# Side-chain swaps in a minibinder against phage repressor protein C

The site considered here on phage repressor protein C, a protein with helix-turn-helix and peptidase S24 domains, poses a problem of mixed chemistry. Its helices present leucine, valine and isoleucine beside charged and hydroxyl-bearing side chains, while an adjoining loop offers a tryptophan and backbone polar groups. A binder must cover the nonpolar surface without stranding polar atoms away from water.

Target sequence: MLSHHQLWAAIDALAEMHSLTPSGLARRAGLDATSFNKSKRTSPDGRPRWPSTESLAKILSATGVTLDEMVSLISGSASKGQTVPLIGFAKAGAGGYFDDAGFPQGEGWEEIAVPPGTPEGSYALQVQGDSMLPLYRDGDILIVDPSASVRKGDRVVVRTRGGEVTAKLLAARTSEAVELVSLNPEHPNRTIPMREVEWIARIIWASQ

Starting minibinder, 66 residues: RREYTEDQREFLRQVRVYLKKKYGRFKSLKDFDDYLERIDEEAEKNGESFDEYLFKEFLEYVLKNR

Co-folded model of the target and the binder:
Amino acid sequence: MLSHHQLWAAIDALAEMHSLTPSGLARRAGLDATSFNKSKRTSPDGRPRWPSTESLAKILSATGVTLDEMVSLISGSASKGQTVPLIGFAKAGAGGYFDDAGFPQGEGWEEIAVPPGTPEGSYALQVQGDSMLPLYRDGDILIVDPSASVRKGDRVVVRTRGGEVTAKLLAARTSEAVELVSLNPEHPNRTIPMREVEWIARIIWASQ
Amino acid sequence: RREYTEDQREFLRQVRVYLKKKYGRFKSLKDFDDYLERIDEEAEKNGESFDEYLFKEFLEYVLKNR
Repeated sequence: MLSHHQLWAAIDALAEMHSLTPSGLARRAGLDATSFNKSKRTSPDGRPRWPSTESLAKILSATGVTLDEMVSLISGSASKGQTVPLIGFAKAGAGGYFDDAGFPQGEGWEEIAVPPGTPEGSYALQVQGDSMLPLYRDGDILIVDPSASVRKGDRVVVRTRGGEVTAKLLAARTSEAVELVSLNPEHPNRTIPMREVEWIARIIWASQ
Repeated sequence: RREYTEDQREFLRQVRVYLKKKYGRFKSLKDFDDYLERIDEEAEKNGESFDEYLFKEFLEYVLKNR
């Protein structure tokens, strides 16, 4: 949905104009610091979530930005087409690049164009190495949607608290563990205790 | 009838002023109040929050007429 994307992109641009992160903007406006996290921009079932009119009023007041200026930011975002951050496996394994819900955070990301209608909060993950052969080759781009429900049989990306990032088939998920089937038959299947899972996110499509 | 916080009332006032100034809409406060009531009714009918429906309507109008 383009208007949903445009609004949230404008909020991100407003934060950037004031040298703030989204959480910094939220705090400045007197809102909960997580109010503008990417994980809050869609509901658990993948439906778009919109900021409240109260939240918008507070950020305009805190920044001194008029509604007219905000509309200009929204319109400027609409002329660019949709992009997502591109993240390599090495950075995906490093700490600090994702929030608690598995959404990317930070700045300086290379961005790539994606089809219109790509879920908000999606990111591109570039495959490095051969651990995902034959399905995904070194350099392939995976589009990952952290907000999507994960179900048995889905292709997922899992990050452990130790910093390992891997793509697997989800065979089972319980309160105590996730069971993962390797995409590469030369790699063992794994069971990872839930306490060791930092986040799990669904792969929604891939490019070659 | 919907109750608004002070911050919401200020934001909605700015929305009316913007639409009046740019597009000549809602010259009377009554017309704007009637519009907000319709938004509330349509949002409930569609199972959406007032904020969701208002923002979609406002943004779609502005982007269509820019």

All structures and binding outcomes here come from computational predictions, and none from measurement.

The starting binder engages mainly through its first and third helices. On the first, Phe11 lies across the target's Thr53, Leu56, Ala57, Leu60 and Leu67. On the third, Asp51 hydrogen-bonds to the target's Thr53, while Phe55 and Leu59 meet the target's Trp50 and Leu7, respectively. Each design is made from the running best, initially this sequence, and compared with it. Swapped residues always belong to the binder.

## Leucine in place of Asp51, tyrosine in place of Phe55

With leucine in place of Asp51 and tyrosine in place of Phe55, predicted binding is greatly reduced. Leucine cannot reproduce the aspartate's hydrogen bonds to the backbone and side chain of the target's Thr53, and tyrosine adds a hydroxyl to a ring packed against the target's Trp50 and Leu56. Either could be responsible, and the complex cannot be modelled reliably.

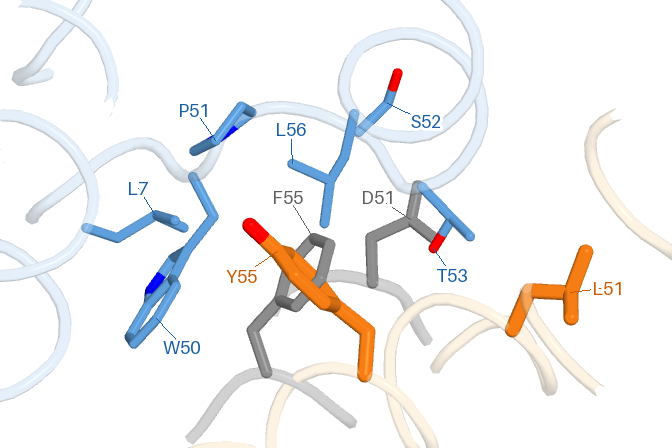
Leucine at 51 and tyrosine at 55 near Trp50, Thr53 and Leu56, with old side chains gray, new ones orange and target residues blue. Each close-up shows one of several predicted models, with close polar atoms joined by dashes; the text goes by what most predictions agree on, which may be fewer bonds.

## Tryptophan in place of Phe11, arginine in place of Gln14

Tryptophan in place of Phe11, together with arginine in place of Gln14, reduces predicted binding. Both original residues touch the target's Leu67. A larger ring or a new charge may fit poorly there, but no dependable structure emerges to distinguish these possibilities.

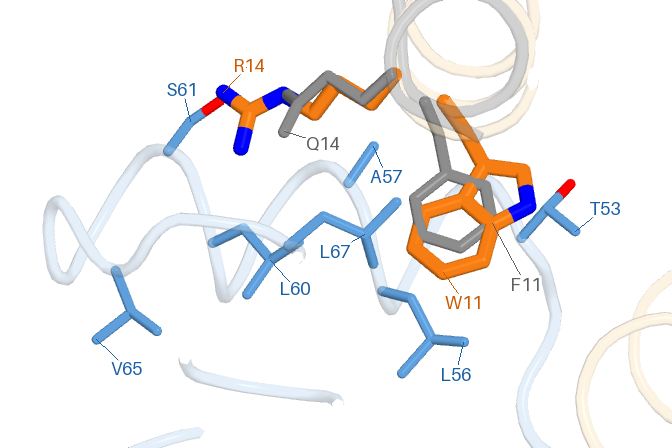
Tryptophan at 11 and arginine at 14, with the target's Leu56, Leu60 and Leu67.

## Phenylalanine in place of Gln14

Phenylalanine in place of Gln14 reduces predicted binding. The glutamine rests against the target's Leu67 and hydrogen-bonds to its backbone. A rigid ring may be too bulky here, although the variant's placement is too uncertain to tell.

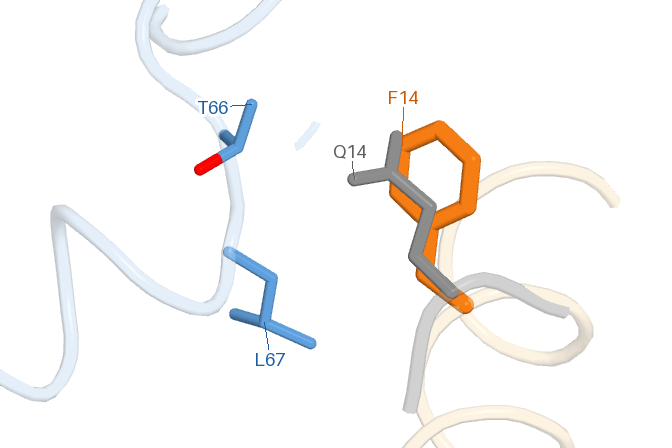
Phenylalanine at 14 beside the target's Thr66 and Leu67.

## Methionine in place of Asp7

Methionine in place of Asp7 leaves predicted binding essentially unchanged. The swap removes a negative charge near the target's Glu54, keeps contact with its Lys58 and reaches its Ala57. Relieving that apparent repulsion seems to matter little, and the aspartate stays.

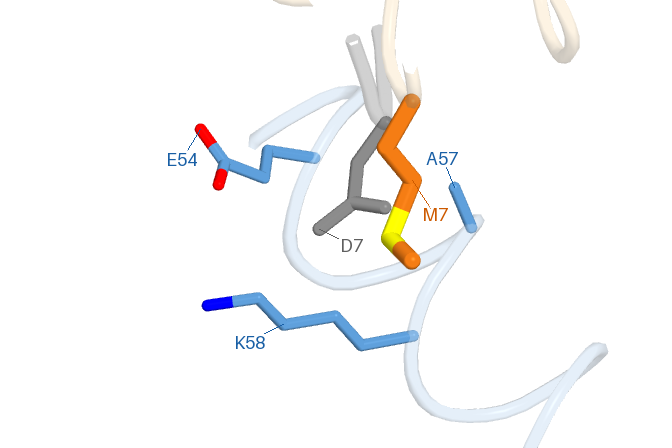
Methionine at 7 with the target's Glu54, Ala57 and Lys58.

## Asparagine in place of Asp51, proline in place of Leu59

Predicted binding is reduced with asparagine in place of Asp51 and proline in place of Leu59. Asparagine removes the charge facing the target's Thr53, while proline could distort the helix where leucine meets the target's Leu7 and Ile74. The effects cannot be separated, and no trustworthy complex results.

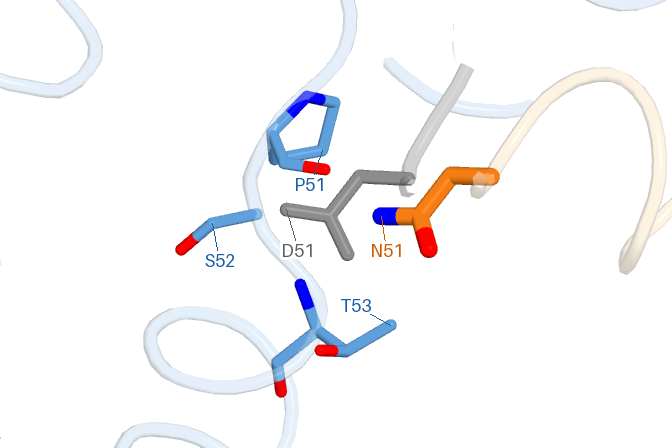
Asparagine at 51, overlaid on the earlier design's pose, with the target's Pro51, Ser52 and Thr53.

## Arginine in place of Phe58

Arginine in place of Phe58 reduces predicted binding. The phenylalanine covers the target's Val71, a nonpolar partner that presumably suits a charged side chain poorly. The arginine's own contacts remain uncertain.

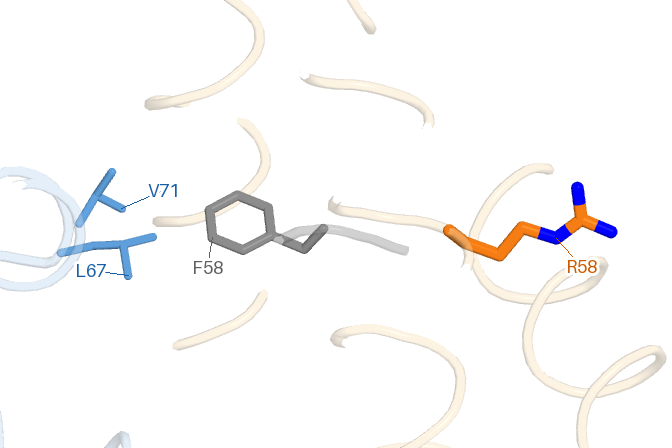
Arginine at 58, overlaid on the earlier design's pose, with the target's Leu67 and Val71.

## Isoleucine in place of Leu59

Isoleucine in place of Leu59 improves predicted binding, and this design becomes the running best. Isoleucine keeps the contacts with the target's Leu7 and Ile74 and adds its Ser3, while the binder's Phe58 now reaches the target's Leu67. Because the two side chains are isomers, the gain probably reflects shape, with the branch now nearer the backbone.

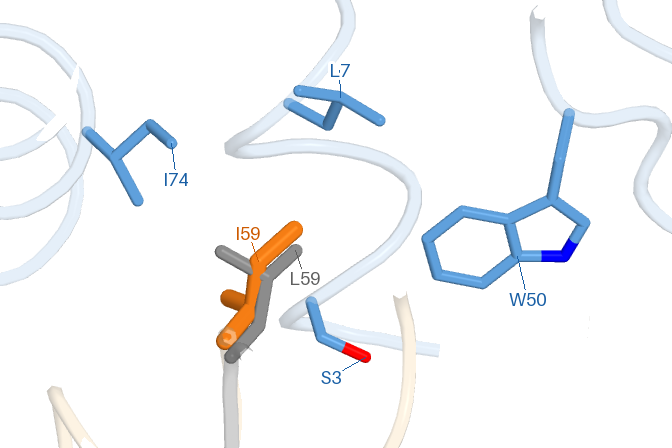
Isoleucine at 59 among the target's Ser3, Leu7, Trp50 and Ile74.

## Threonine in place of Glu60

With threonine in place of Glu60, predicted binding is about the same. The glutamate only grazes the target's Ser3 and threonine finds no lasting partner, consistent with a peripheral position. The swap is not kept.

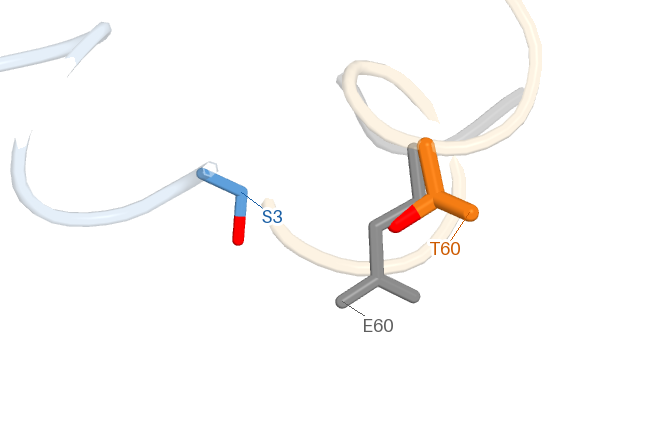
Threonine at 60 and the target's Ser3.

## Leucine in place of Phe55

Leucine in place of Phe55 greatly improves predicted binding and is carried forward. In the running best, the ring touches the target's Leu7, Trp50, Pro51, Ser52, Thr53 and Leu56, of which leucine gives up Leu7 and Ser52. Farther along the helix, however, the binder's Val62 gains the target's Val71, and the binder's Leu63 gains the target's Ser3 and Gln6. The smaller side chain may let the whole helix settle more closely.

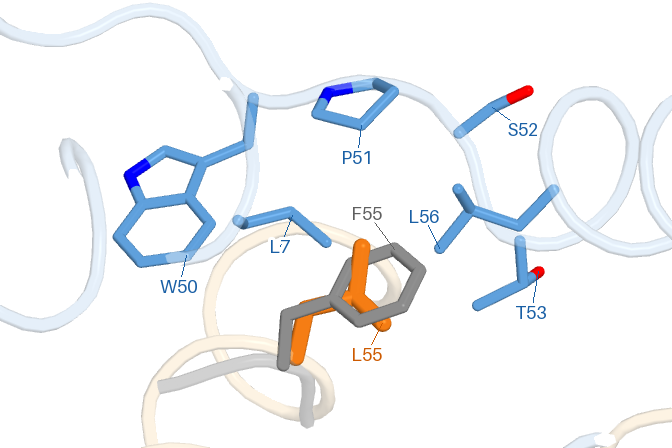
Leucine at 55 with the target's Trp50, Pro51, Thr53 and Leu56.

## Methionine in place of Glu52, serine in place of Glu60

Combining methionine in place of Glu52 with serine in place of Glu60 reduces predicted binding. Methionine lies against the target's Trp50, as the glutamate does. Serine loses the hydrogen bond that Glu60 now makes to the target's Ser3, and the binder's Val62 leaves the target's Val71. Neither swap can be blamed alone.

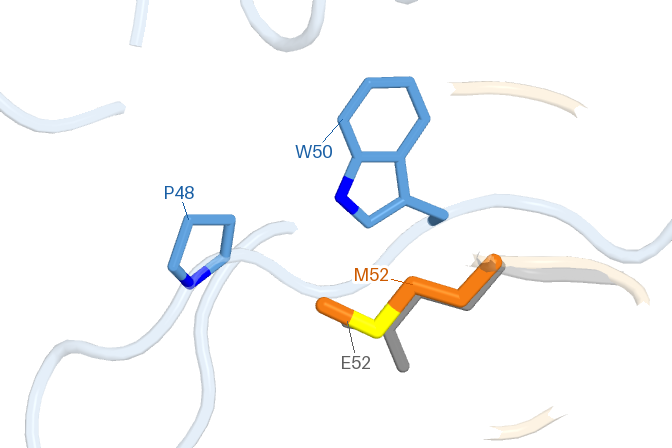
Methionine at 52 near the target's Pro48 and Trp50.

## Asparagine in place of Asp51, lysine in place of Arg66

Asparagine in place of Asp51 and lysine in place of Arg66 sharply reduce predicted binding. Asparagine preserves the hydrogen bonds to the target's Thr53 and adds one to its Pro51 backbone. Lysine loses the bond to the target's Ser75 backbone, and the binder's Phe11 loses the target's Ala57. These contacts scarcely explain so large a fall; the missing negative charge may contribute.

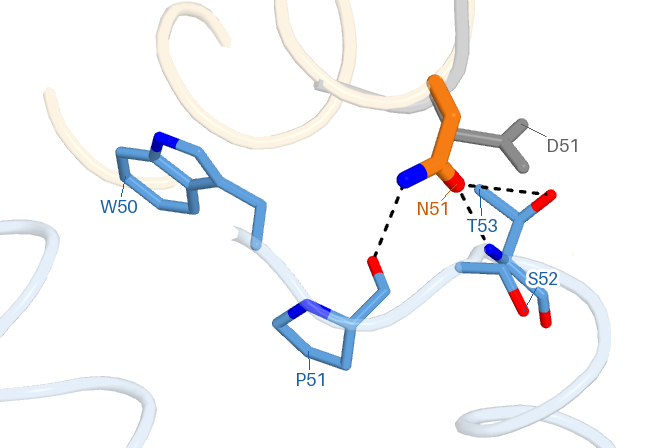
Asparagine at 51 beside the target's Pro51, Ser52 and Thr53.

## Serine in place of Thr5, tyrosine in place of Leu55

With serine in place of Thr5 and tyrosine in place of Leu55, predicted binding is greatly reduced. Either residue at 5 merely brushes the target's Glu54, making tyrosine the likelier cause. It hydrogen-bonds to the target backbone from Pro51 to Thr53, yet the binder's Phe11, Glu60 and Val62 lose their respective contacts with the target's Ala57, Ser3 and Val71. The ring may gain local bonds at the expense of overall fit.

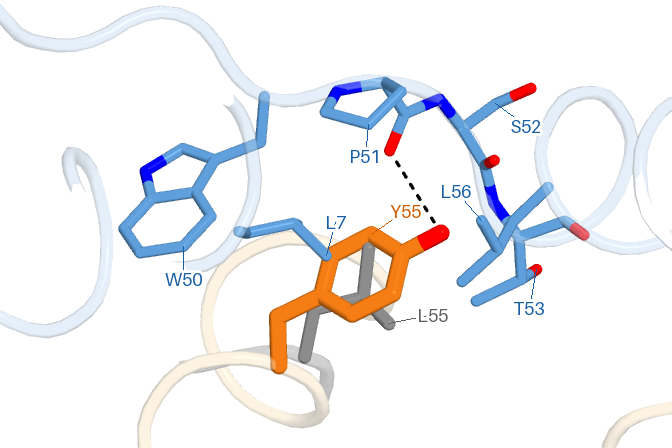
Tyrosine at 55 with the target's Trp50, Pro51, Ser52 and Thr53.

## Valine in place of Gln14

Valine in place of Gln14 reduces predicted binding. It still touches the target's Leu67, without the backbone hydrogen bond. The binder's Tyr18 gains that leucine, but its Phe11 loses it, and its Val62 parts from the target's Val71. A short, beta-branched side chain may disturb the surrounding packing.

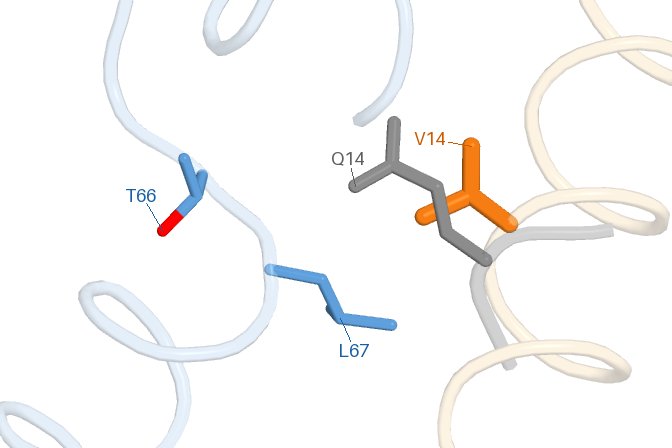
Valine at 14 near the target's Thr66 and Leu67.

## Glutamine in place of Arg66

Glutamine in place of Arg66 leaves predicted binding roughly unchanged and is not retained. The hydrogen bond to the target's Ser75 backbone disappears, as does the contact between the binder's Val62 and the target's Val71, so neither seems essential. This points toward position 51 in the earlier asparagine and lysine pairing.

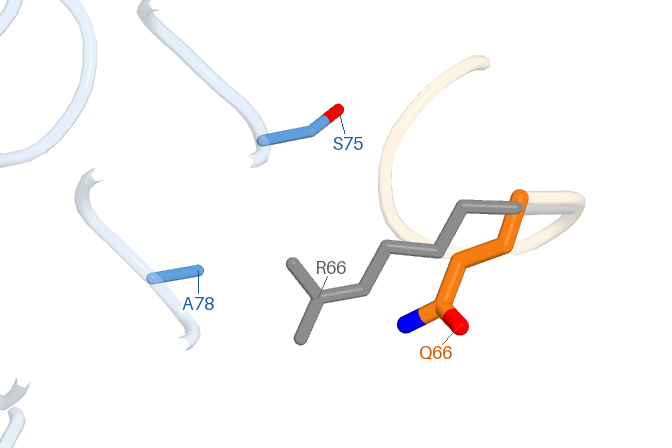
Glutamine at 66 with the target's Ser75 and Ala78.

## Glutamine in place of Tyr18

With glutamine in place of Tyr18, predicted binding is reduced. Tyrosine spans the target's Asp68 and Val71, whereas glutamine reaches only the valine. A new salt bridge from the binder's Lys22 to that aspartate apparently cannot replace the ring's broad surface.

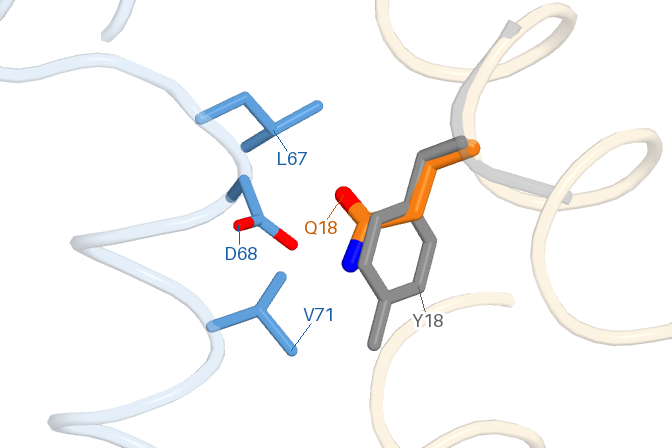
Glutamine at 18 with the target's Leu67, Asp68 and Val71.

## Isoleucine in place of Lys56, tyrosine in place of Arg66

Isoleucine in place of Lys56, paired with tyrosine in place of Arg66, reduces predicted binding. Isoleucine keeps the target's Trp50 but loses its Met1, while tyrosine trades a backbone hydrogen bond for packing against the target's Ser75 and Ser79. Lysine's reach may matter, though this design does not isolate it.

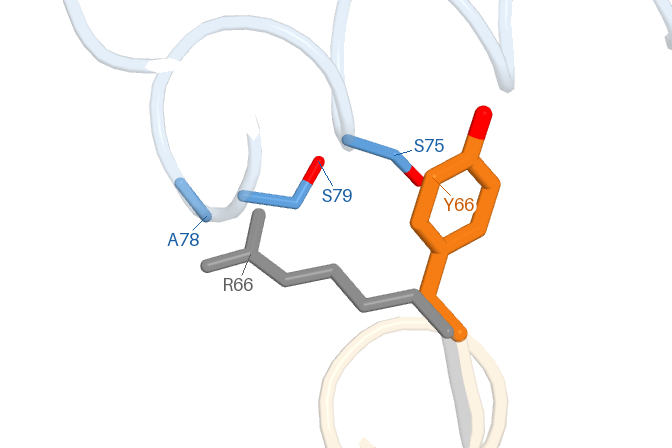
Tyrosine at 66 beside the target's Ser75, Ala78 and Ser79.

## Leucine in place of Gln14, phenylalanine in place of Leu54

Leucine in place of Gln14 and phenylalanine in place of Leu54 together improve predicted binding, and both are kept. Leucine rests on the target's Leu67 without glutamine's hydrogen bond, while position 54 still only skims the target's Thr53. The binder's Asp7 and Tyr18 gain packing against the target's Glu54 and Leu67, respectively, although its Glu60 and Arg66 lose their hydrogen bonds to the target. Leucine may fit better than valine or phenylalanine at 14, but the credit belongs to the pair.

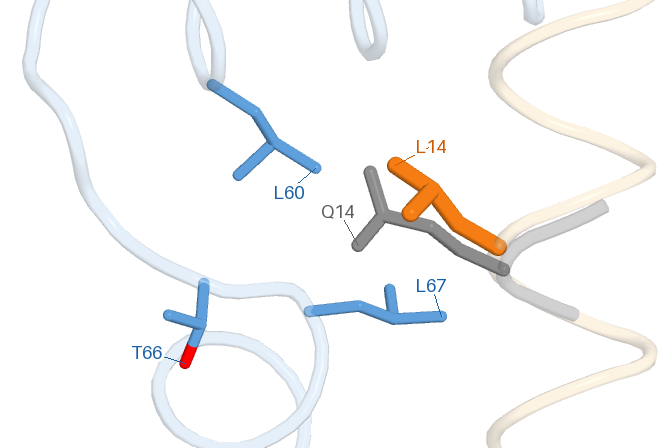
Leucine at 14 with the target's Leu60, Thr66 and Leu67.

## The final design and what the target favors

The best design overall carries Leu14, Phe54, Leu55 and Ile59. Its interface is modelled with confidence, and its predicted binding is greatly improved over the start.

Final sequence: RREYTEDQREFLRLVRVYLKKKYGRFKSLKDFDDYLERIDEEAEKNGESFDEYFLKEFIEYVLKNR

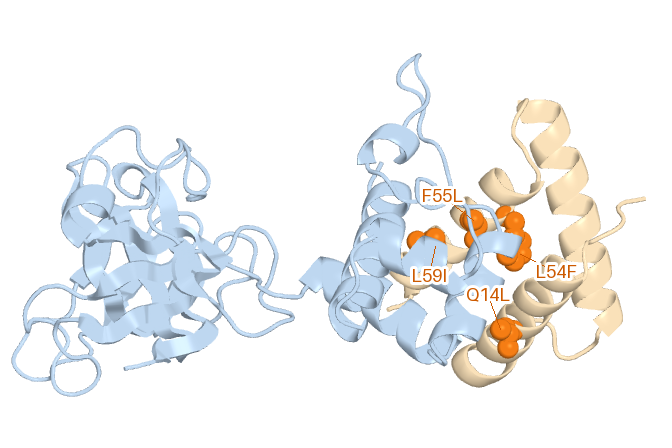
The final complex, with the target pale blue, the binder pale orange and side chains that differ from the start as orange spheres.

The predictions favor a closely fitted nonpolar face on two binder helices. On the first, Phe11 covers the target patch around Leu56 and Leu60, Leu14 and Val15 meet the target's Leu67, and Tyr18 lays a ring across the target's Asp68 and Val71. On the third, the clearest preferences are leucine at 55 beside the target's Trp50, isoleucine at 59 against its Leu7 and Ile74, and a nonpolar group at 58 over its Val71. Aspartate at 51 appears to be the preferred partner for the target's Thr53, although it is never swapped alone.

The predictions disfavor aromatic rings at binder position 55, phenylalanine or valine at 14, arginine at 58 and glutamine at 18, while single swaps at 7, 60 and 66 change little. Side chains that let both helices sit well appear to count for more than added hydrogen bonds or salt bridges.